Interviewer: The target is the damage-inducible protein DinB from Balneolaceae: MDDRQKIQHLFQFDLWCNRKLAEKLIAEEDFEQRSACVAFLSHIINAQKIWYNRVIDLEIEATDIWQEYQPDEISSKARKIQVKWLNLIGDHEVNLETVIYYTNSKGVEYQNPLWQICHHLIIHGQHHRAQISLLLRKSGIEPPASDYIFYTRDRA

The starting minibinder is: MSSRRGDDYLRRFRLVHVNRRSRVARQVWRESIRAFVAAGGDVEEMTEAEFQRFAAETMRRVEAAERQ

A model of the two together, with the target as the first chain:
């Protein structure tokens, strides 16, 4: 796999994890920390939307990083933004080393190569999924497996 | 089906023709996107014909702004 395909593989892993958590939250309808789990999972998706819009500069309406989705919406929303990322990364006219210029809410301009933004989203997603898994365990619910190495075996 | 959508057209145009051009170009791009949406346009469902008109208009605005 080349570098482009390796990043696409990480986004596929991200969706695999997010879908399993969405299914878990649909199945487990009533536990104390459910609302927090839904909020963290929604946050992963919103971050992907916000960063995608920063890269292509389509922040027409402010995406609330904490906008909550219903668990039965999450798989579809996660897939929709993942397809956008896969298509961007798979576009041979777009170099992964391309420096992206983007602006924070205070008007300060920053820059990062596209591959760093991709890695940030994967790391960010795994960070929040660890928080979700902890909350599930505290509620007596076995979290779905989210280790990358398990994903590599399931893809084979 | 994985077909091209308006944001696919927009992402390539942004990254290839606008992103590294100038700070002014990036500002004009943002304004052009907002204007398209304000007029009822849908960036996710933008047709190829809509994109071509948008891109031509946007580059005219970029070039004018860069001359000032």
């Amino acid at each position: 796999m080349d570098d482009r395909q390796k990043i696409q593989h990480l986004f596929q892993f991200d969706l695999w994890c997010n879908r399993k958590l969405a299914e878990k939250l649909i199945a487990e309808e009533d536990f104390e920390q459910r609302s927090a789990c839904v909020a963290f999972l929604s946050h992963i998706i919103n971050a992907q939307k916000i960063w995608y819009n920063r890269v292509i500069d389509l922040e027409i309406e402010a995406t609330d990083i904490w906008q909550e989705y219903q668990p039965d919406e999450i798989s579809s929303k996660a897939r929709k933004i993942q397809v956008k990322w896969l298509n961007l990364i798979g576009d041979h006219e777009v170099n992964l080393e391309t420096v992206i210029y983007y602006t924070n809410s205070k008007g300060v301009e920053y820059q990062n190569p596209l591959w760093q933004i991709c890695h940030h989203l994967i790391i960010h997603g795994q960070h929040h999924r660890a928080q979700i898994s902890l909350l599930l365990r505290k509620s007596g619910i076995e979290p779905p497996a989210s280790d990358y190495i398990f994903y590599t075996r399931d893809r084979a | 089906m994985s077909s091209r959508r308006g944001d696919d057209y927009l992402r390539r145009f942004r990254l290839v023709h606008v992103n590294r051009r100038s700070r002014v170009a990036r500002q004009v791009w943002r304004e052009s996107i907002r204007a398209f949406v304000a007029a009822g346009g849908d960036v996710e469902e933008m047709t190829e014909a809509e994109f071509q008109r948008f891109a031509a208009e946007t580059m005219r605005r970029v070039e004018a702004a860069e001359r000032q």

Designer: All structures and outcomes here are computed predictions, untested by experiment.

Interviewer: The first mutant puts valine in place of binder Asn19, which hydrogen-bonds to the backbone of target Val99 and Tyr101. Against the starting baseline, is predicted binding tighter or looser?

Designer: Looser. No reliable pose emerges; valine may forfeit those bonds without packing well enough to compensate.

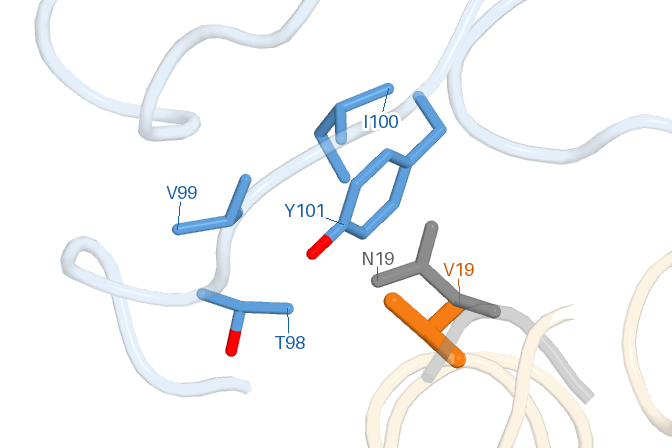
Binder Asn19 (gray) to valine (orange), with target Thr98, Val99, Ile100 and Tyr101 (blue). These views use one predicted model apiece and draw its polar contacts as dashes; the description keeps to bonds found in a majority of the models.

Interviewer: Take arginine in place of binder Asp8, which has no stable target contact. Does it lose predicted affinity?

Designer: No, that is preserved. Arginine only grazes target Asp91, probably too lightly to matter.

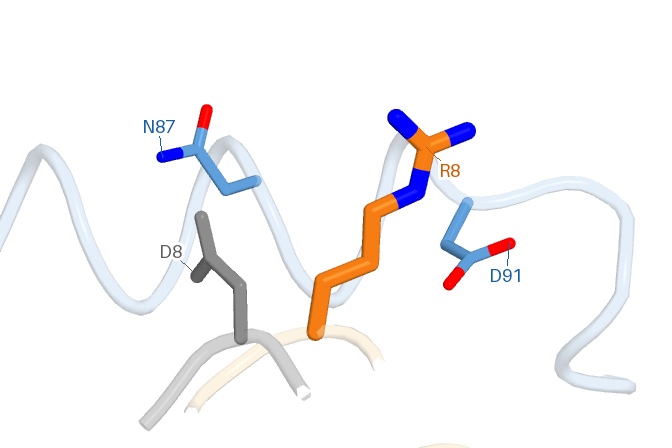
Asp8 to arginine, with target Asn87 and Asp91.

Interviewer: Binder Glu44 forms salt bridges with target Lys80 and Lys84. Tighter or looser with tyrosine in its place?

Designer: Far looser in the prediction, with no dependable pose. Neutral tyrosine presumably cannot replace the attraction to those lysines.

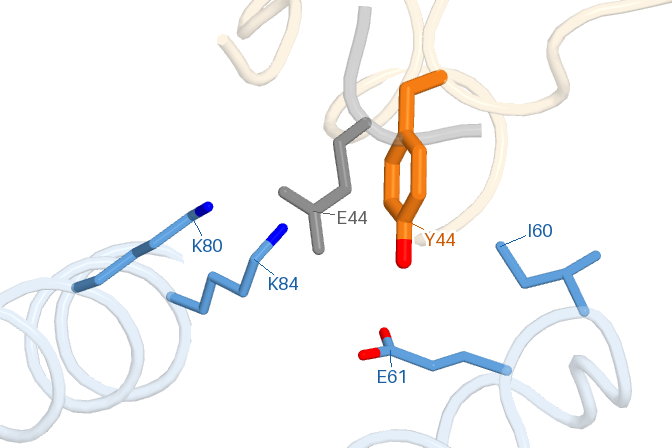
Glu44 to tyrosine, with target Ile60, Glu61, Lys80 and Lys84.

Interviewer: Binder Arg11 touches target Ile56 and Leu88, salt-bridges Asp91 and hydrogen-bonds to Asn87's backbone. True or false: valine in its place would favor binding.

Designer: False; predicted binding is about the same. Valine keeps only the Ile56 contact, suggesting the polar links are dispensable.

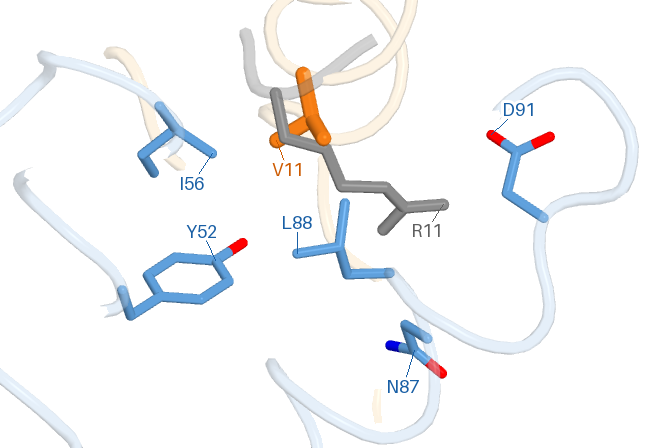
Arg11 to valine, with target Tyr52, Ile56, Asn87, Leu88 and Asp91.

Interviewer: Now asparagine in place of that Arg11, plus methionine in place of binder Val43, which rests on target Ile60. Tighter or looser than the baseline?

Designer: Far looser, as modelled. Without a trustworthy pose or either edit alone, I cannot apportion blame.

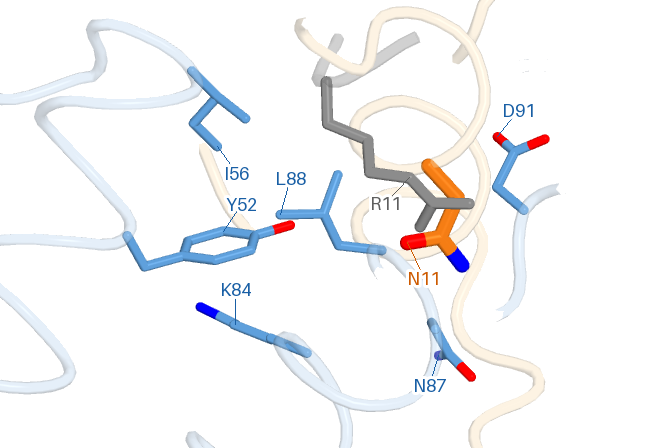
Arg11 to asparagine, overlaid on the earlier pose, with target Tyr52, Ile56, Lys84, Asn87, Leu88 and Asp91.

Interviewer: Does proline in place of binder Arg23, which salt-bridges target Glu109, cost affinity?

Designer: No, predicted affinity holds. Proline makes no lasting contact, but a new bridge from binder Arg34 to target Glu59 may compensate.

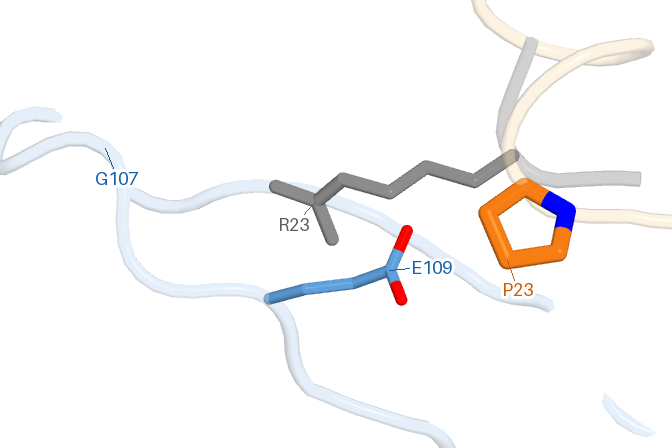
Arg23 to proline, with target Gly107 and Glu109.

Interviewer: Binder Arg20 just brushes target Val99 and Tyr101. Tighter or looser with glutamine in its place?

Designer: Tighter by prediction, so this becomes the baseline. Binder Gln20 and Asn19 both hydrogen-bond to target Thr98, though Asn19 releases target Tyr101. The shorter amide probably fits better beside this strand.

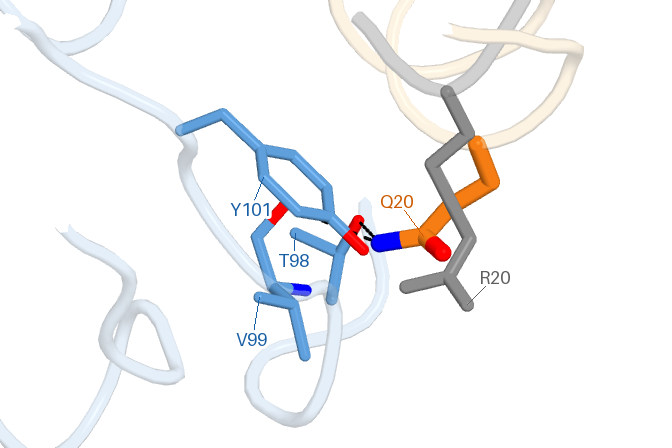
Arg20 to glutamine, with target Thr98, Val99 and Tyr101.

Interviewer: Binder Arg11 still touches target Ile56 and Leu88 and pairs with Asp91. True or false: alanine in its place would favor binding.

Designer: False; computed binding is essentially unaffected, and arginine stays. Alanine retains target Ile56, while binder Leu15 picks up target Leu88, perhaps offsetting the lost bridge.

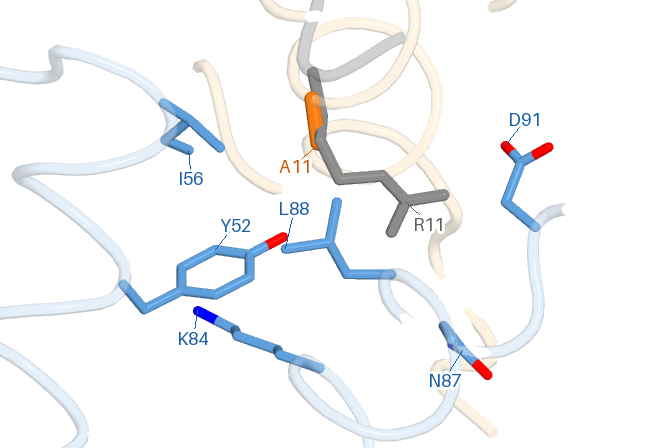
Arg11 to alanine, with target Tyr52, Ile56, Lys84, Asn87, Leu88 and Asp91.

Interviewer: Combine alanine in place of Arg11 with aspartate in place of binder Arg4, a loop residue without a steady partner. Tighter or looser than the baseline?

Designer: Predicted tighter, and both edits carry forward. Alanine skims target Tyr52, Ile56 and Leu88. Since it was neutral alone, binder Asp4 appears to make the difference in this pairing. It holds no target residue, so contacts don't explain why.

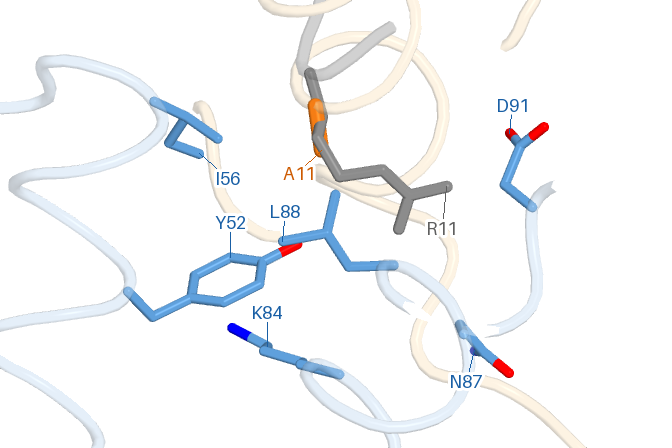
Arg11 to alanine, with target Tyr52, Ile56, Lys84, Asn87, Leu88 and Asp91.

Interviewer: Binder Asn19 now bonds to target Thr98 and Val99's backbone. Does alanine in its place lose affinity?

Designer: Yes, the predicted loss is large. Alanine scarcely reaches Thr98, and binder Gln20 and Arg23 lose their links to target Thr98 and Glu109, respectively. A methyl group seems too small to anchor this region.

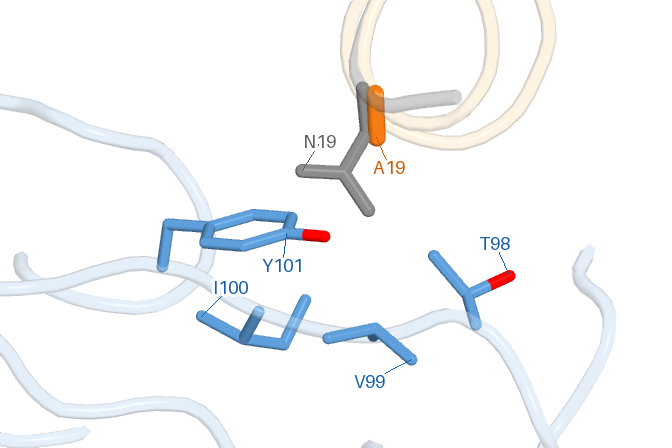
Asn19 to alanine, with target Thr98, Val99, Ile100 and Tyr101.

Interviewer: Binder Leu15 nestles against target Val55, Leu88 and Val94, and binder Arg30 salt-bridges target Asp57. Tighter or looser with phenylalanine in place of Leu15 and lysine in place of Arg30?

Designer: Predicted far looser, with no convincing pose. The ring might crowd the hydrophobic patch, or lysine might pair less well; neither edit is isolated.

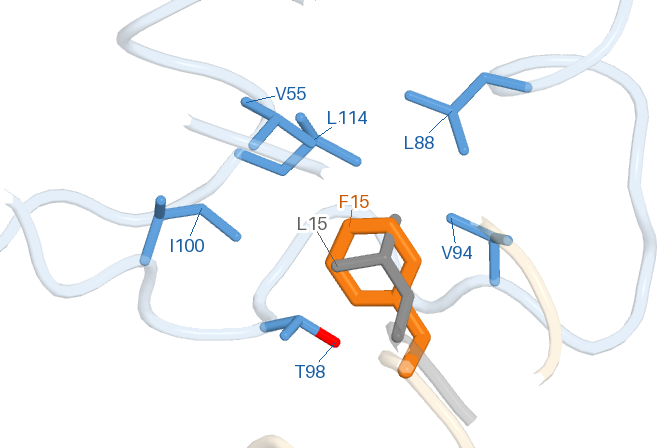
Leu15 to phenylalanine, with target Val55, Leu88, Val94, Thr98, Ile100 and Leu114.

Interviewer: Consider lysine in place of binder His17, which lacks stable target contacts, and proline in place of Arg23, the partner of target Glu109. True or false: these would favor binding.

Designer: False; they strongly disfavor predicted binding, leaving the pose uncertain. Proline was tolerated on an earlier baseline, so lysine or the combination is suspect, but contacts cannot settle it.

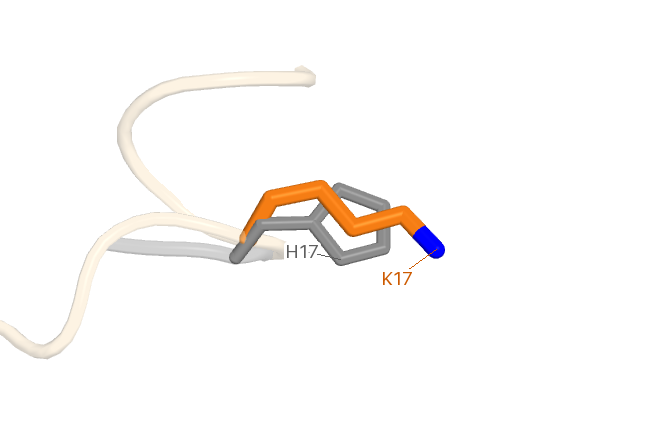
His17 to lysine, with no target residue close enough to draw.

Interviewer: Next is tyrosine in place of binder Arg14, which lies against target Ile56 and salt-bridges Asp57. Tighter or looser than the baseline?

Designer: Tighter, as computed, and it joins the baseline. Tyrosine covers target Val55, Ile56 and Asp57, so broader packing by the ring apparently outweighs the salt bridge.

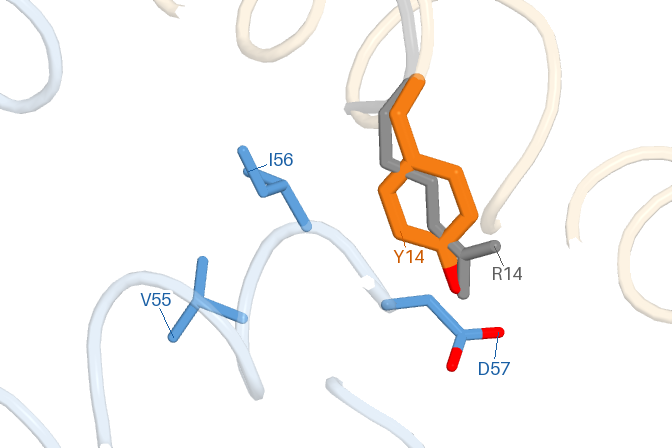
Arg14 to tyrosine, with target Val55, Ile56 and Asp57.

Interviewer: Binder Asp8 now grazes target Tyr52 and Asn87. Does arginine in its place lose affinity here?

Designer: No, modelled affinity is preserved. Arginine merely brushes Asn87, so this position again looks peripheral.

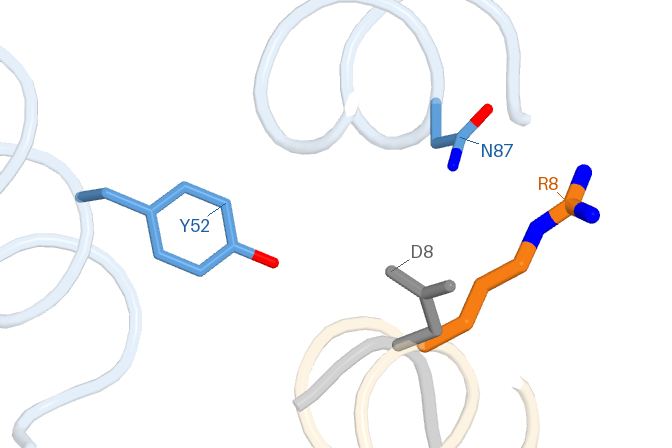
Asp8 to arginine, with target Tyr52 and Asn87.

Interviewer: Binder Ile33 leans on target Leu58. Tighter or looser with valine in its place?

Designer: Neither, really, in the prediction. Valine still reaches Leu58, suggesting isoleucine's extra carbon adds little.

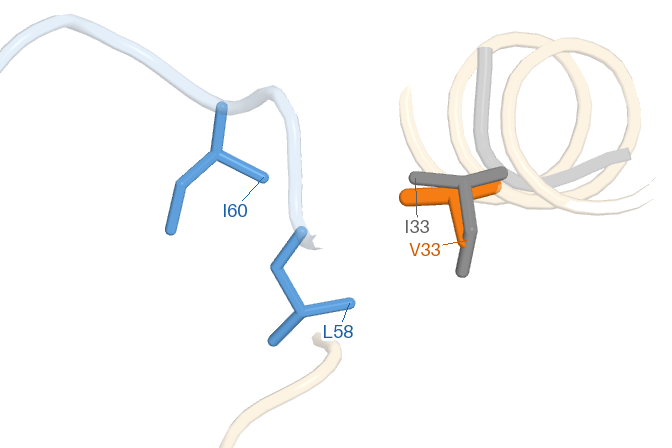
Ile33 to valine, with target Leu58 and Ile60.

Interviewer: True or false: isoleucine in place of binder Asn19, still bonded to target Thr98 and Val99, would favor binding.

Designer: False; expected binding is about level, so asparagine stays. Isoleucine sits against target Thr98, Ile100 and Tyr101, while binder Gln20 loses its hydrogen bonds. Packing may repay the lost bonds where smaller alanine and valine could not, though their baselines differed.

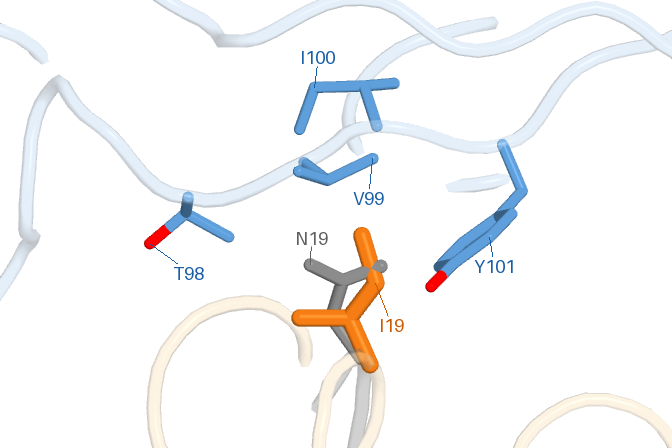
Asn19 to isoleucine, with target Thr98, Val99, Ile100 and Tyr101.

Interviewer: Binder Trp29 hydrogen-bonds to the backbone of target Ile56 and Asp57 and rests against the latter. Does aspartate in its place lose affinity?

Designer: Yes, predicted affinity falls sharply, with no credible pose. Aspartate lacks the ring and its hydrogen-bond donor, and may repel Asp57.

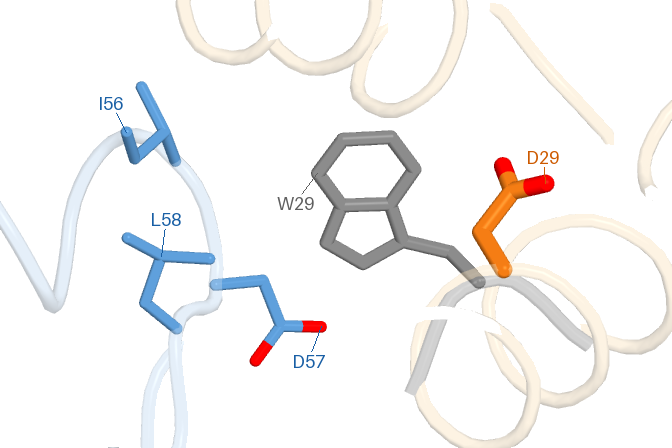
Trp29 to aspartate, overlaid on the earlier pose, with target Ile56, Asp57 and Leu58.

Interviewer: Tighter or looser than the baseline with leucine in place of binder Ile33, the neighbor of target Leu58?

Designer: Predicted looser. Leucine still meets Leu58, but binder Trp29 loses a hydrogen bond to target Asp57, and binder Arg30 its packing there. Different branching may unsettle these neighbors, despite contacts gained elsewhere.

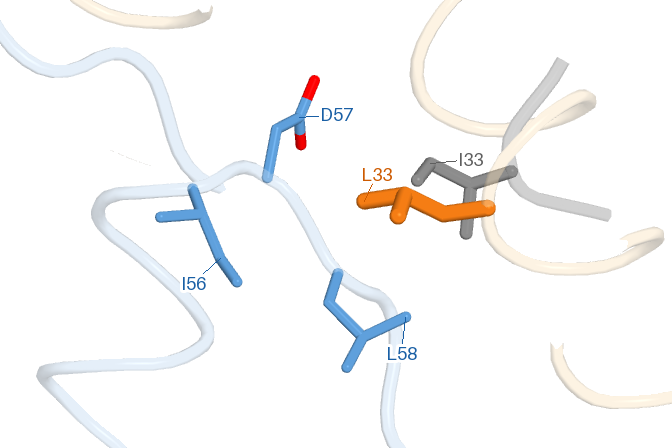
Ile33 to leucine, with target Ile56, Asp57 and Leu58.

Interviewer: Binder Trp29 holds the target backbone at Ile56 and Asp57, while binder Arg30 salt-bridges target Asp57 and Glu59. Tighter or looser with threonine in place of Trp29 and histidine in place of Arg30?

Designer: Far looser, as modelled, with the pose unresolved. Threonine has less reach and histidine is mostly uncharged, so either could be responsible.

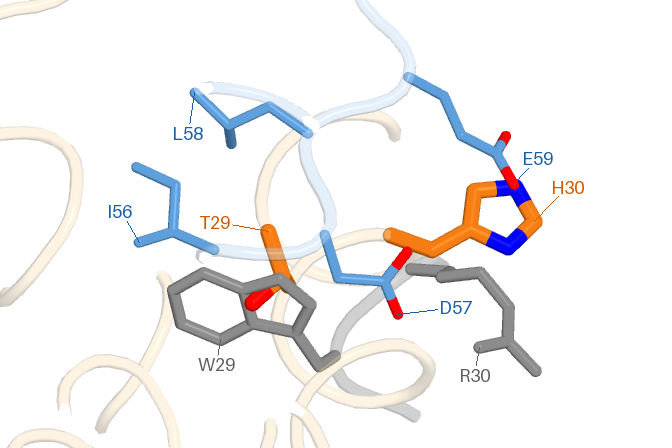
Trp29 to threonine and Arg30 to histidine, overlaid on the earlier pose, with target Ile56, Asp57, Leu58 and Glu59.

Interviewer: Which design is best overall?

Designer: The one carrying Asp4, Ala11, Tyr14 and Gln20, predicted to bind far better than the start: MSSDRGDDYLARFYLVHVNQRSRVARQVWRESIRAFVAAGGDVEEMTEAEFQRFAAETMRRVEAAERQ

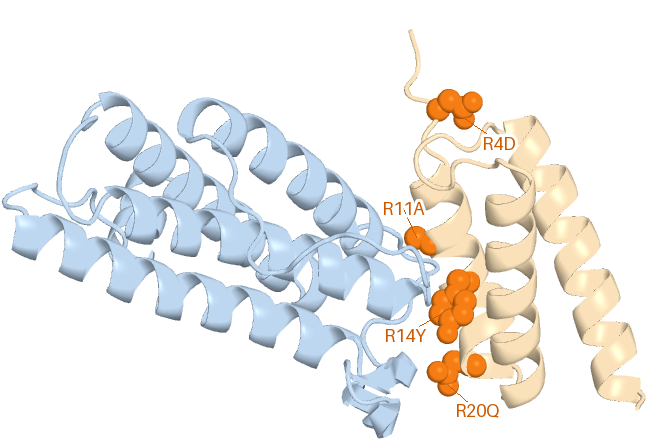
The final complex, with the target pale blue, the binder pale orange and side chains differing from the start as orange spheres.

Interviewer: What does this target want from a binder?

Designer: On the binder's first helix, the predictions favor tyrosine at 14 over target Val55 to Asp57, with binder Leu15 on the adjacent hydrophobic patch. They favor amides at 19 and 20, bonding to target Thr98 and Val99, although isoleucine also serves at 19. Position 11 can be small, and alanine there does well alongside aspartate at 4.

On the second helix, they favor Trp29 and Arg30 against the target's acidic loop around Asp57, and beta-branched isoleucine or valine at 33. They argue against alanine or valine at 19, aspartate at 29, leucine at 33, and giving up the negative charge at 44 for tyrosine.